A minibinder against a tetratricopeptide repeat protein

The binder covered a long, mostly helical surface of a tetratricopeptide repeat protein from Haemophilus influenzae, where aromatic and aliphatic patches lay among charged side chains. Two helices and an acidic tail of the 86-residue minibinder made the contacts. All structures here were modeled, and every effect on binding is a prediction, not a measurement.

Target sequence: MADAQFNLGFMYDGGRGVKQDDFEAVKWFRKAVEQGDAAAQLKLGNMYANGRGVKQDDFEAVKWFRKAAEQGDAAAQFNLGFMYDKGRGVKQDDFEAVKWFRKAAEQGDAKAQLSLGVMYDKGRGVKQDDFEAMKWYRKTAEQGNANAQALLGFAYLLGQ

Starting binder: MSKAGREFDDDILANLIEDAEKYVEEIKRLKKSDGPDAPKKRKEAIDKLIRTIIAIVALIAIIIAKDKNGDDDDDDDDDDARDRRR

A model of the two together, with the target as the first chain:
Amino acid sequence: MADAQFNLGFMYDGGRGVKQDDFEAVKWFRKAVEQGDAAAQLKLGNMYANGRGVKQDDFEAVKWFRKAAEQGDAAAQFNLGFMYDKGRGVKQDDFEAVKWFRKAAEQGDAKAQLSLGVMYDKGRGVKQDDFEAMKWYRKTAEQGNANAQALLGFAYLLGQ
Amino acid sequence: MSKAGREFDDDILANLIEDAEKYVEEIKRLKKSDGPDAPKKRKEAIDKLIRTIIAIVALIAIIIAKDKNGDDDDDDDDDDARDRRR
Repeated sequence: MADAQFNLGFMYDGGRGVKQDDFEAVKWFRKAVEQGDAAAQLKLGNMYANGRGVKQDDFEAVKWFRKAAEQGDAAAQFNLGFMYDKGRGVKQDDFEAVKWFRKAAEQGDAKAQLSLGVMYDKGRGVKQDDFEAMKWYRKTAEQGNANAQALLGFAYLLGQ
Repeated sequence: MSKAGREFDDDILANLIEDAEKYVEEIKRLKKSDGPDAPKKRKEAIDKLIRTIIAIVALIAIIIAKDKNGDDDDDDDDDDARDRRR
């Protein structure tokens, strides 16, 4: 039941086989979150963060991101880290941001790897460390295609 | 303005570009400086600029890769709609 409800929400969210409709997407995601569906919690959180099909509300977005993040959803862990990093829907907190970015980064979330690298580069929520920053940026690049790795090689040469 | 899943990407990119601009201005300021630490601080700013450019390139590559997967949200792949509990 939750899978079918999520799939309907997903179809309306992207206009996949139906006319795109944010209000219908939110309706179906709400039904799926009643079943504890982590992907639906993530999607509903995104709808609130962006004001899609609902009035924009960062407090509601954080609530749903936290529920999905606590279930281990890497994208939700990244989003929750982002909300702490920006002080959106929660009090800004670099230590909480790093905690959630690290959880997502260790699961391979590319944006979390990048954001964790930035936190090391700036010494935010962790001791500043150029080596750690570059390590996480490389992991991010490794998820890109060959063109991205070539551009990183070129940028490295410019630093010579 | 409502954007499908791209708002966080845009924010991250904007912040990285802002950082790069700050490091460029810092490098210019240190070029004019006479302080005993100016060469060291200038090198540090250059190193940070280079790492920031690397981060920008990596983010753009991730964004481009996600766009090629079609109707993706940043947090999904093609399998999530049917099989999310493996």

The first mutant was D19E/R51E/D71K. Binder Asp19 had paired with target Lys122, while binder Arg51 lay against target Met134 and formed salt bridges to Asp121 and Asp130. Binder Asp71 had no regular partner. Predicted affinity decreased sharply from the start, and the binder could not be placed reliably. A glutamate facing two aspartates probably turned attraction into repulsion.

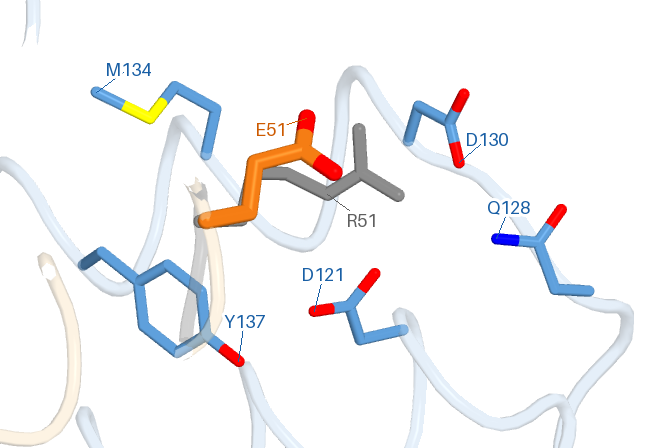
R51E, overlaid on the earlier pose, near target Asp121, Asp130 and Met134, with the old side chain gray, the new orange and target residues blue. The close-ups each come from a single predicted structure, whose polar contacts are dashed; the description keeps to bonds found in a majority of the models.

I50L/A55L/A61E/D75I altered binder residues that touched target Gly159, Tyr137, Ala148 and Lys43, respectively. It scored far below the start, with no dependable binding mode. Crowding at the two alanine sites, or loss of the lysine's acidic partner, could have been responsible.

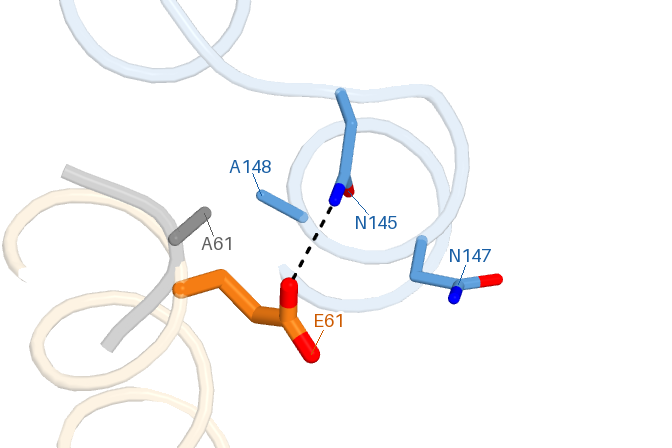
A61E beside target Asn145, Asn147 and Ala148.

Before L16M/R82Q, binder Leu16 grazed target Leu114 and Val118, and binder Arg82 grazed target Asn7. The mutant ranked lower than the start. Methionine rested on Leu114, but the binder shifted and its second helix lost packing against target Ala148, Leu152 and Gly159, which perhaps outweighed the gain.

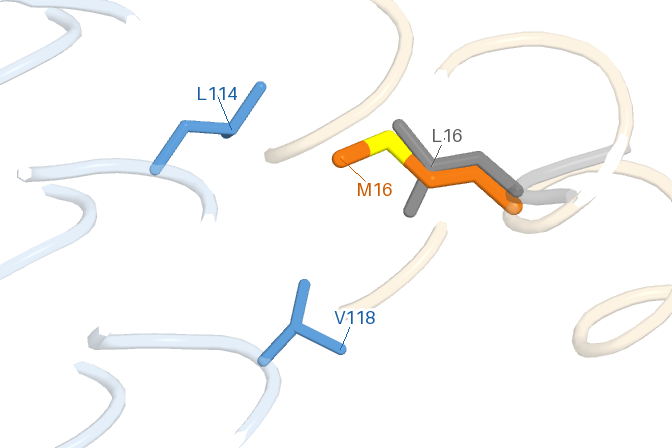
L16M with target Leu114 and Val118.

In N15D/I50T/L59I/D74Q, the first three original residues had brushed target Lys86, touched Gly159 and rested on Leu114, respectively; the fourth was free. The predicted effect was positive, making this the running best. Binder Asp15 formed a salt bridge with Lys86 despite the nearby target Asp85, while binder Asp11 lost its own bridge there. Binder Thr50 made only light contact, and Ile59 kept its partner. The new charge pair may have helped, though it was not tested alone.

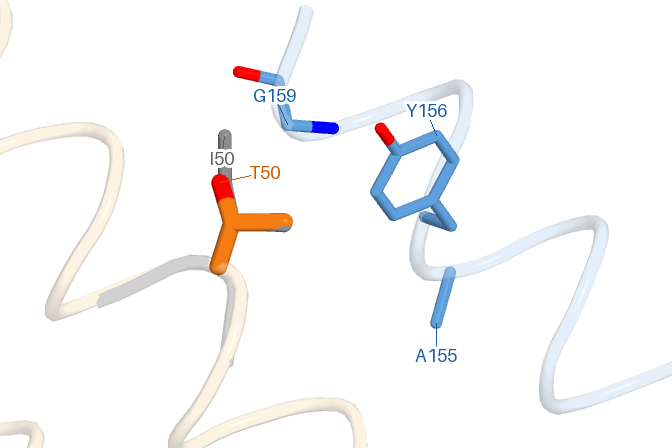
I50T near target Ala155, Tyr156 and Gly159.

I12W/T50I/A61F/I62Y restored isoleucine at the lightly engaged position 50 and introduced three aromatic residues. Binder Ile12 had contacted target Phe78 and Lys111, binder Ala61 target Ala148, and binder Ile62 target Ala110 and Gln143. The mutant ranked far lower than the running best and gave no trustworthy complex. The rings were plausibly too bulky together.

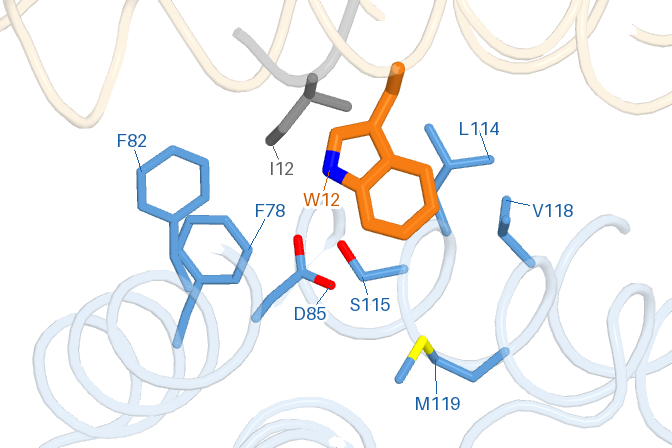
I12W among target Phe78, Phe82, Leu114 and Val118.

D11G/R51Y/I59F replaced the aspartate on target Phe82, the arginine bridging target Asp121 and Asp130, and the isoleucine on target Leu114. It was computed to be strongly unfavorable, and its placement was uncertain. Tyrosine cannot balance two carboxylates, so the result again suggested a need for positive charge at 51.

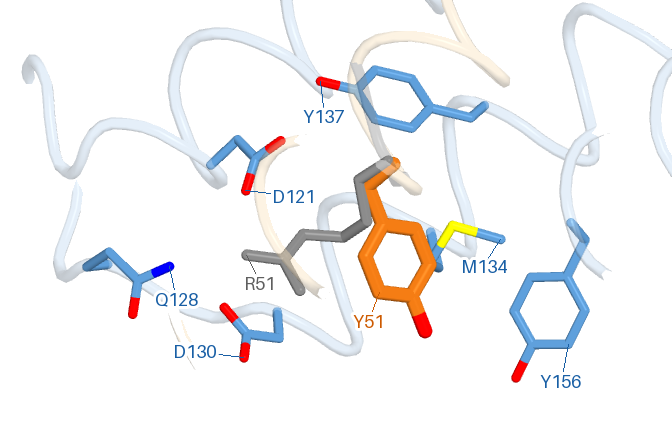
R51Y, overlaid on the earlier pose, near target Asp121, Asp130 and Met134.

A58P/A61S/D71L changed one alanine lying against target Thr140 and Ala141, another against Ala148, and an aspartate now paired with target Arg16. Predicted affinity decreased greatly. Proline kept both neighbors, but serine scarcely reached Ala148, the salt bridge vanished, and binder Ile62 lost its packing. Proline, lacking a backbone hydrogen-bond donor, may have distorted the helix.

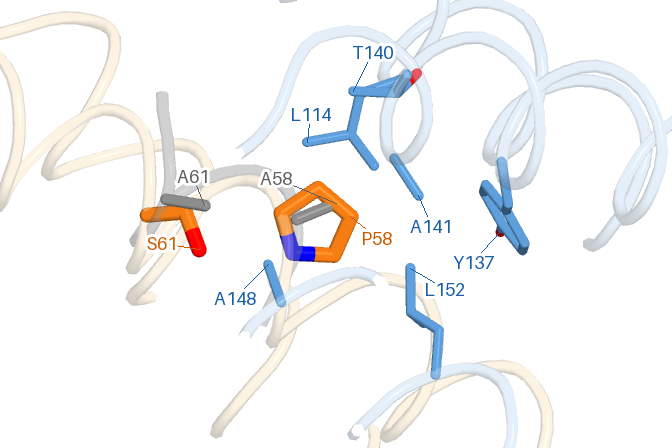
A58P/A61S facing target Thr140, Ala141 and Ala148.

A4I/D11F/L16V fell within the binder's first helix, where Ala4 had no lasting contact, Asp11 met target Phe82, and Leu16 skimmed target Leu114 and Val118. The predicted effect was strongly negative. No reliable arrangement emerged, leaving no contacts to explain the loss.

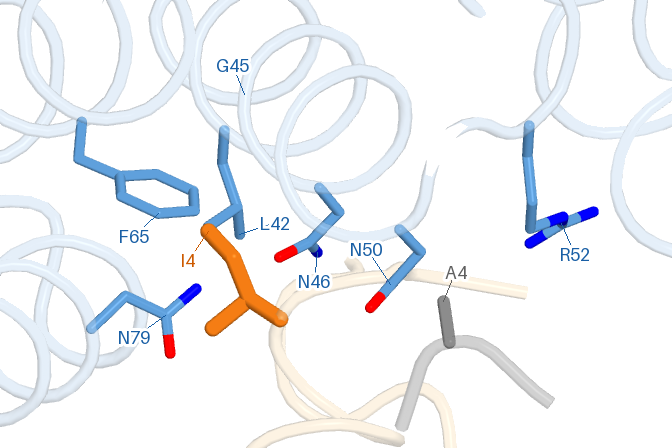
A4I, overlaid on the earlier pose, near target Asn46, Asn50 and Phe65.

D15N/I53L/I54V/K66V neutralized the partner of target Lys86, exchanged an unengaged isoleucine, shortened another that touched target Met134 and Leu152, and removed a positive charge near target Lys111. It scored below the running best. Binder Asn15 only brushed Lys86, and binder Val54 met target Met134 and Tyr137 but not Leu152. These losses probably outweighed any relief of repulsion.

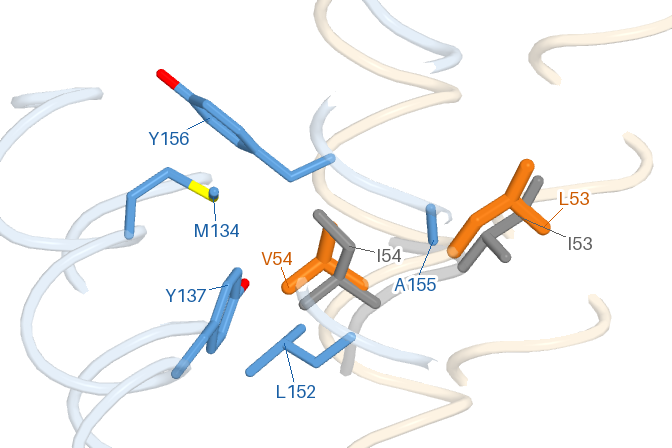
I53L/I54V near target Met134, Tyr137 and Leu152.

For A4L/A61V/D73T, binder Ala4 had been free, Ala61 sat against target Ala148, and binder Asp73 grazed target Phe10. The mutant ranked much lower. Leucine gained contacts with target Asn46, Ala49 and Phe65 and a backbone hydrogen bond to Asn50, while valine moved onto target Gly144 and threonine found no partner. The added contacts apparently could not offset a displaced second helix.

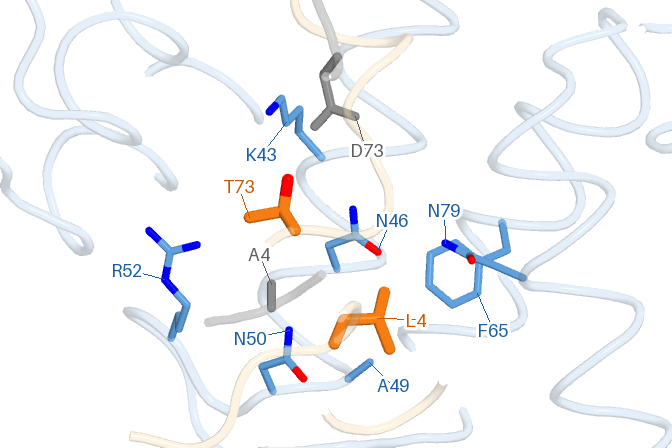
A4L/D73T with target Lys43, Asn46, Ala49 and Phe65.

A4K/A58T/I62F/K66D changed the free alanine, the alanine on target Thr140 and Ala141, the isoleucine on target Ala110 and Gln143, and the lysine near target Lys111. Predicted affinity decreased. Phenylalanine extended to target Thr140 and Gly144, threonine kept only Thr140, and neither new charge formed a salt bridge. A hydroxyl may have suited the largely nonpolar surroundings of position 58 poorly.

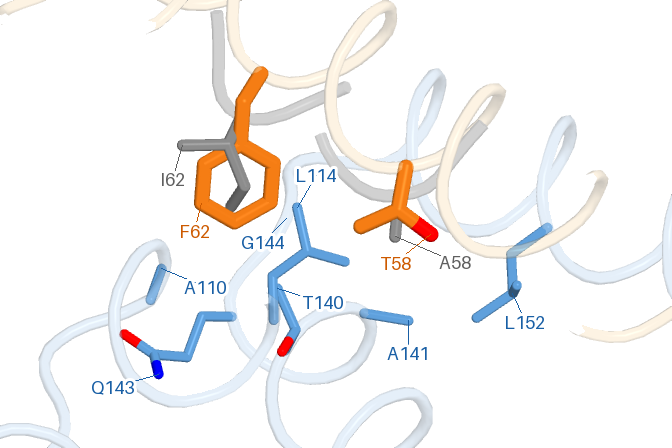
A58T/I62F near target Ala110, Thr140, Gln143 and Gly144.

D47G/A58I replaced an unpartnered aspartate and the same alanine on target Thr140 and Ala141. The pair was computed to be favorable and became the running best. Binder Ile58 spanned target Leu114, Tyr137 and Thr140, whereas the glycine merely skimmed target Gln160. Binder positions 50, 54 and 61 also gained contacts. The larger hydrocarbon likely filled space that alanine had left empty.

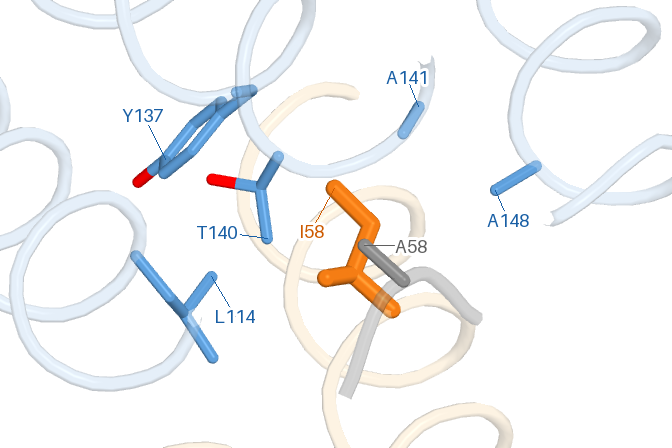
A58I among target Leu114, Tyr137 and Thr140.

D11S/I62V shortened the side chain on target Phe82 and the one on target Ala110 and Lys111. Its predicted effect was negative. Serine still met Phe82, but valine hardly reached its neighbors, and binder Val57 and Ala61 lost contacts. Isoleucine's extra carbon may have helped seat the helix.

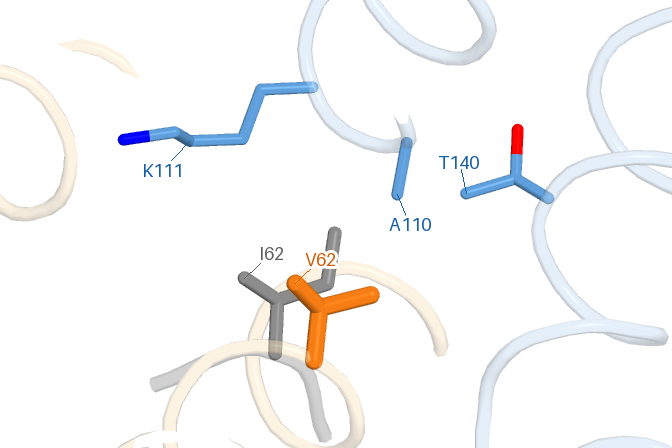
I62V beside target Ala110, Lys111 and Thr140.

D9S/T50I/I58L changed an aspartate paired with target Lys111, a threonine on target Gln160, and the isoleucine among target Leu114, Tyr137 and Thr140. It scored above the running best and replaced it. Binder Leu58 kept those three neighbors and added target Ala141 and Ala148, while the other new residues touched only lightly. Binder Asp11 regained its bridge to target Lys86, and binder Ile12 its contact with target Phe82. Leucine, branching farther from the backbone, seemed to fit the pocket better.

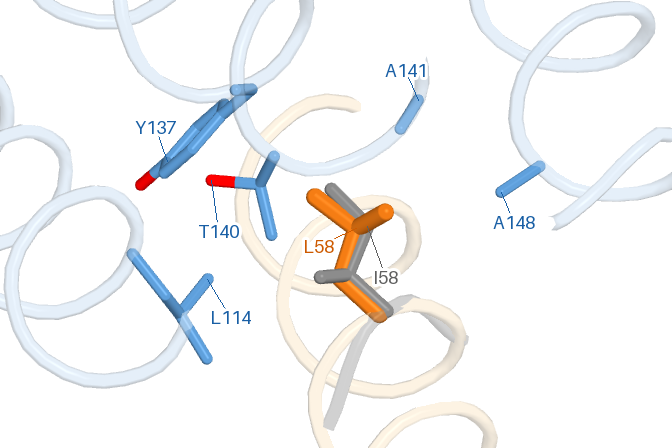
I58L among target Leu114, Tyr137, Thr140, Ala141 and Ala148.

D11E/L58A lengthened the acid contacting target Phe82 and Lys86 and trimmed the leucine in that pocket. Predicted affinity decreased. Glutamate stayed on Phe82 but switched its bridge to target Arg88, and alanine retained only target Thr140. The emptied pocket was the likelier cause.

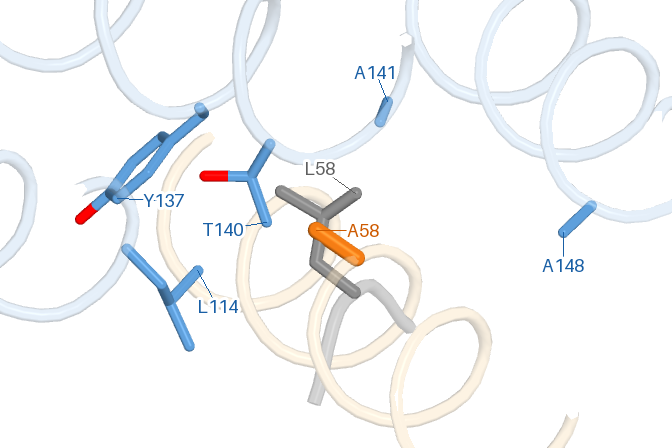
L58A facing target Leu114, Tyr137 and Thr140.

In K3P/D19E/A55S/Q74I, the original lysine had grazed target Asn50 and Arg52, the aspartate paired with Lys122, the alanine lay on Tyr137, and the glutamine was free. The mutant scored far below the running best. Glutamate touched Lys122 without a salt bridge, serine remained on Tyr137, and the other two had no partners. The broken bridge, a hydroxyl against the ring or proline in the helix could each have contributed.

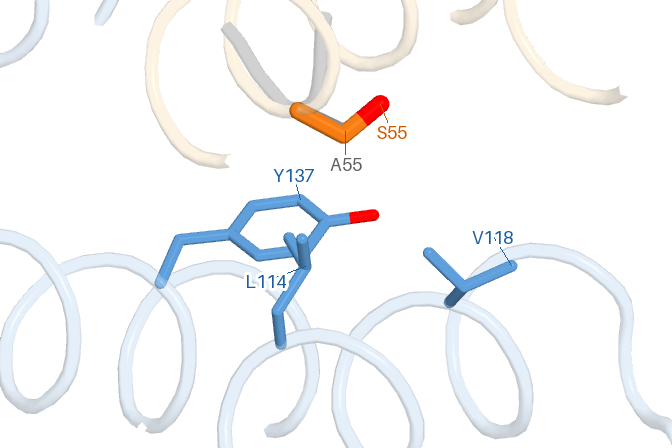
A55S near target Leu114, Val118 and Tyr137.

R6L/D11E changed an unengaged arginine and, again, the aspartate on target Phe82 and Lys86. Predicted affinity was essentially unchanged, and the running best was kept. Glutamate touched both residues without a salt bridge, and binder Ile12 slipped off Phe82. This tolerance suggested that L58A had caused the loss in D11E/L58A.

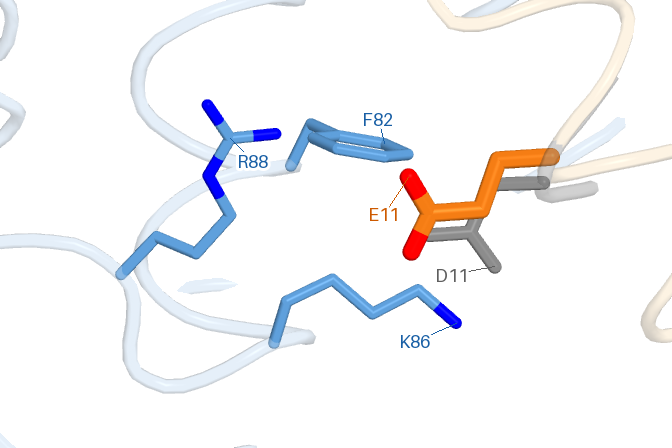
D11E with target Phe82, Lys86 and Arg88.

The best design overall was D9S/N15D/D47G/A58L/L59I/D74Q relative to the start. It ranked far higher than the starting binder, and its interface was predicted with confidence.

Final binder: MSKAGREFSDDILADLIEDAEKYVEEIKRLKKSDGPDAPKKRKEAIGKLIRTIIAIVLIIAIIIAKDKNGDDDQDDDDDDARDRRR

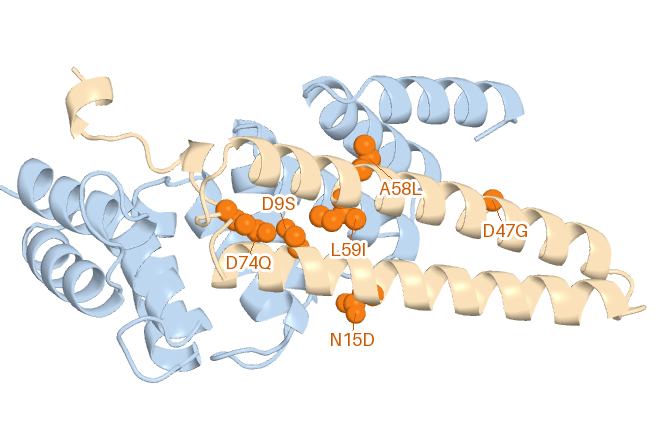
The final complex, with the target pale blue, the binder pale orange and side chains differing from the start as orange spheres.

The predictions favored a binder with a medium-sized aliphatic residue, preferably leucine, at 58, in the pocket lined by target Leu114, Tyr137 and Thr140. Around it they favored isoleucine at 54, 59 and 62 and alanine at 55 and 61. On the binder's first helix, Phe8 and Ile12 covered the aromatic patch around target Phe78 and Phe82. Complementary charges completed the interface: arginine at 51 for target Asp121 and Asp130, and aspartates at 15 and 19 for target Lys86 and Lys122, with either acid tolerated at 11.

Because mutations always came in groups, these preferences remain inferences. The predictions argued against removing the charge at 51, replacing the alanines at 55 and 61, shortening residue 62 or making it aromatic, and putting proline in either helix.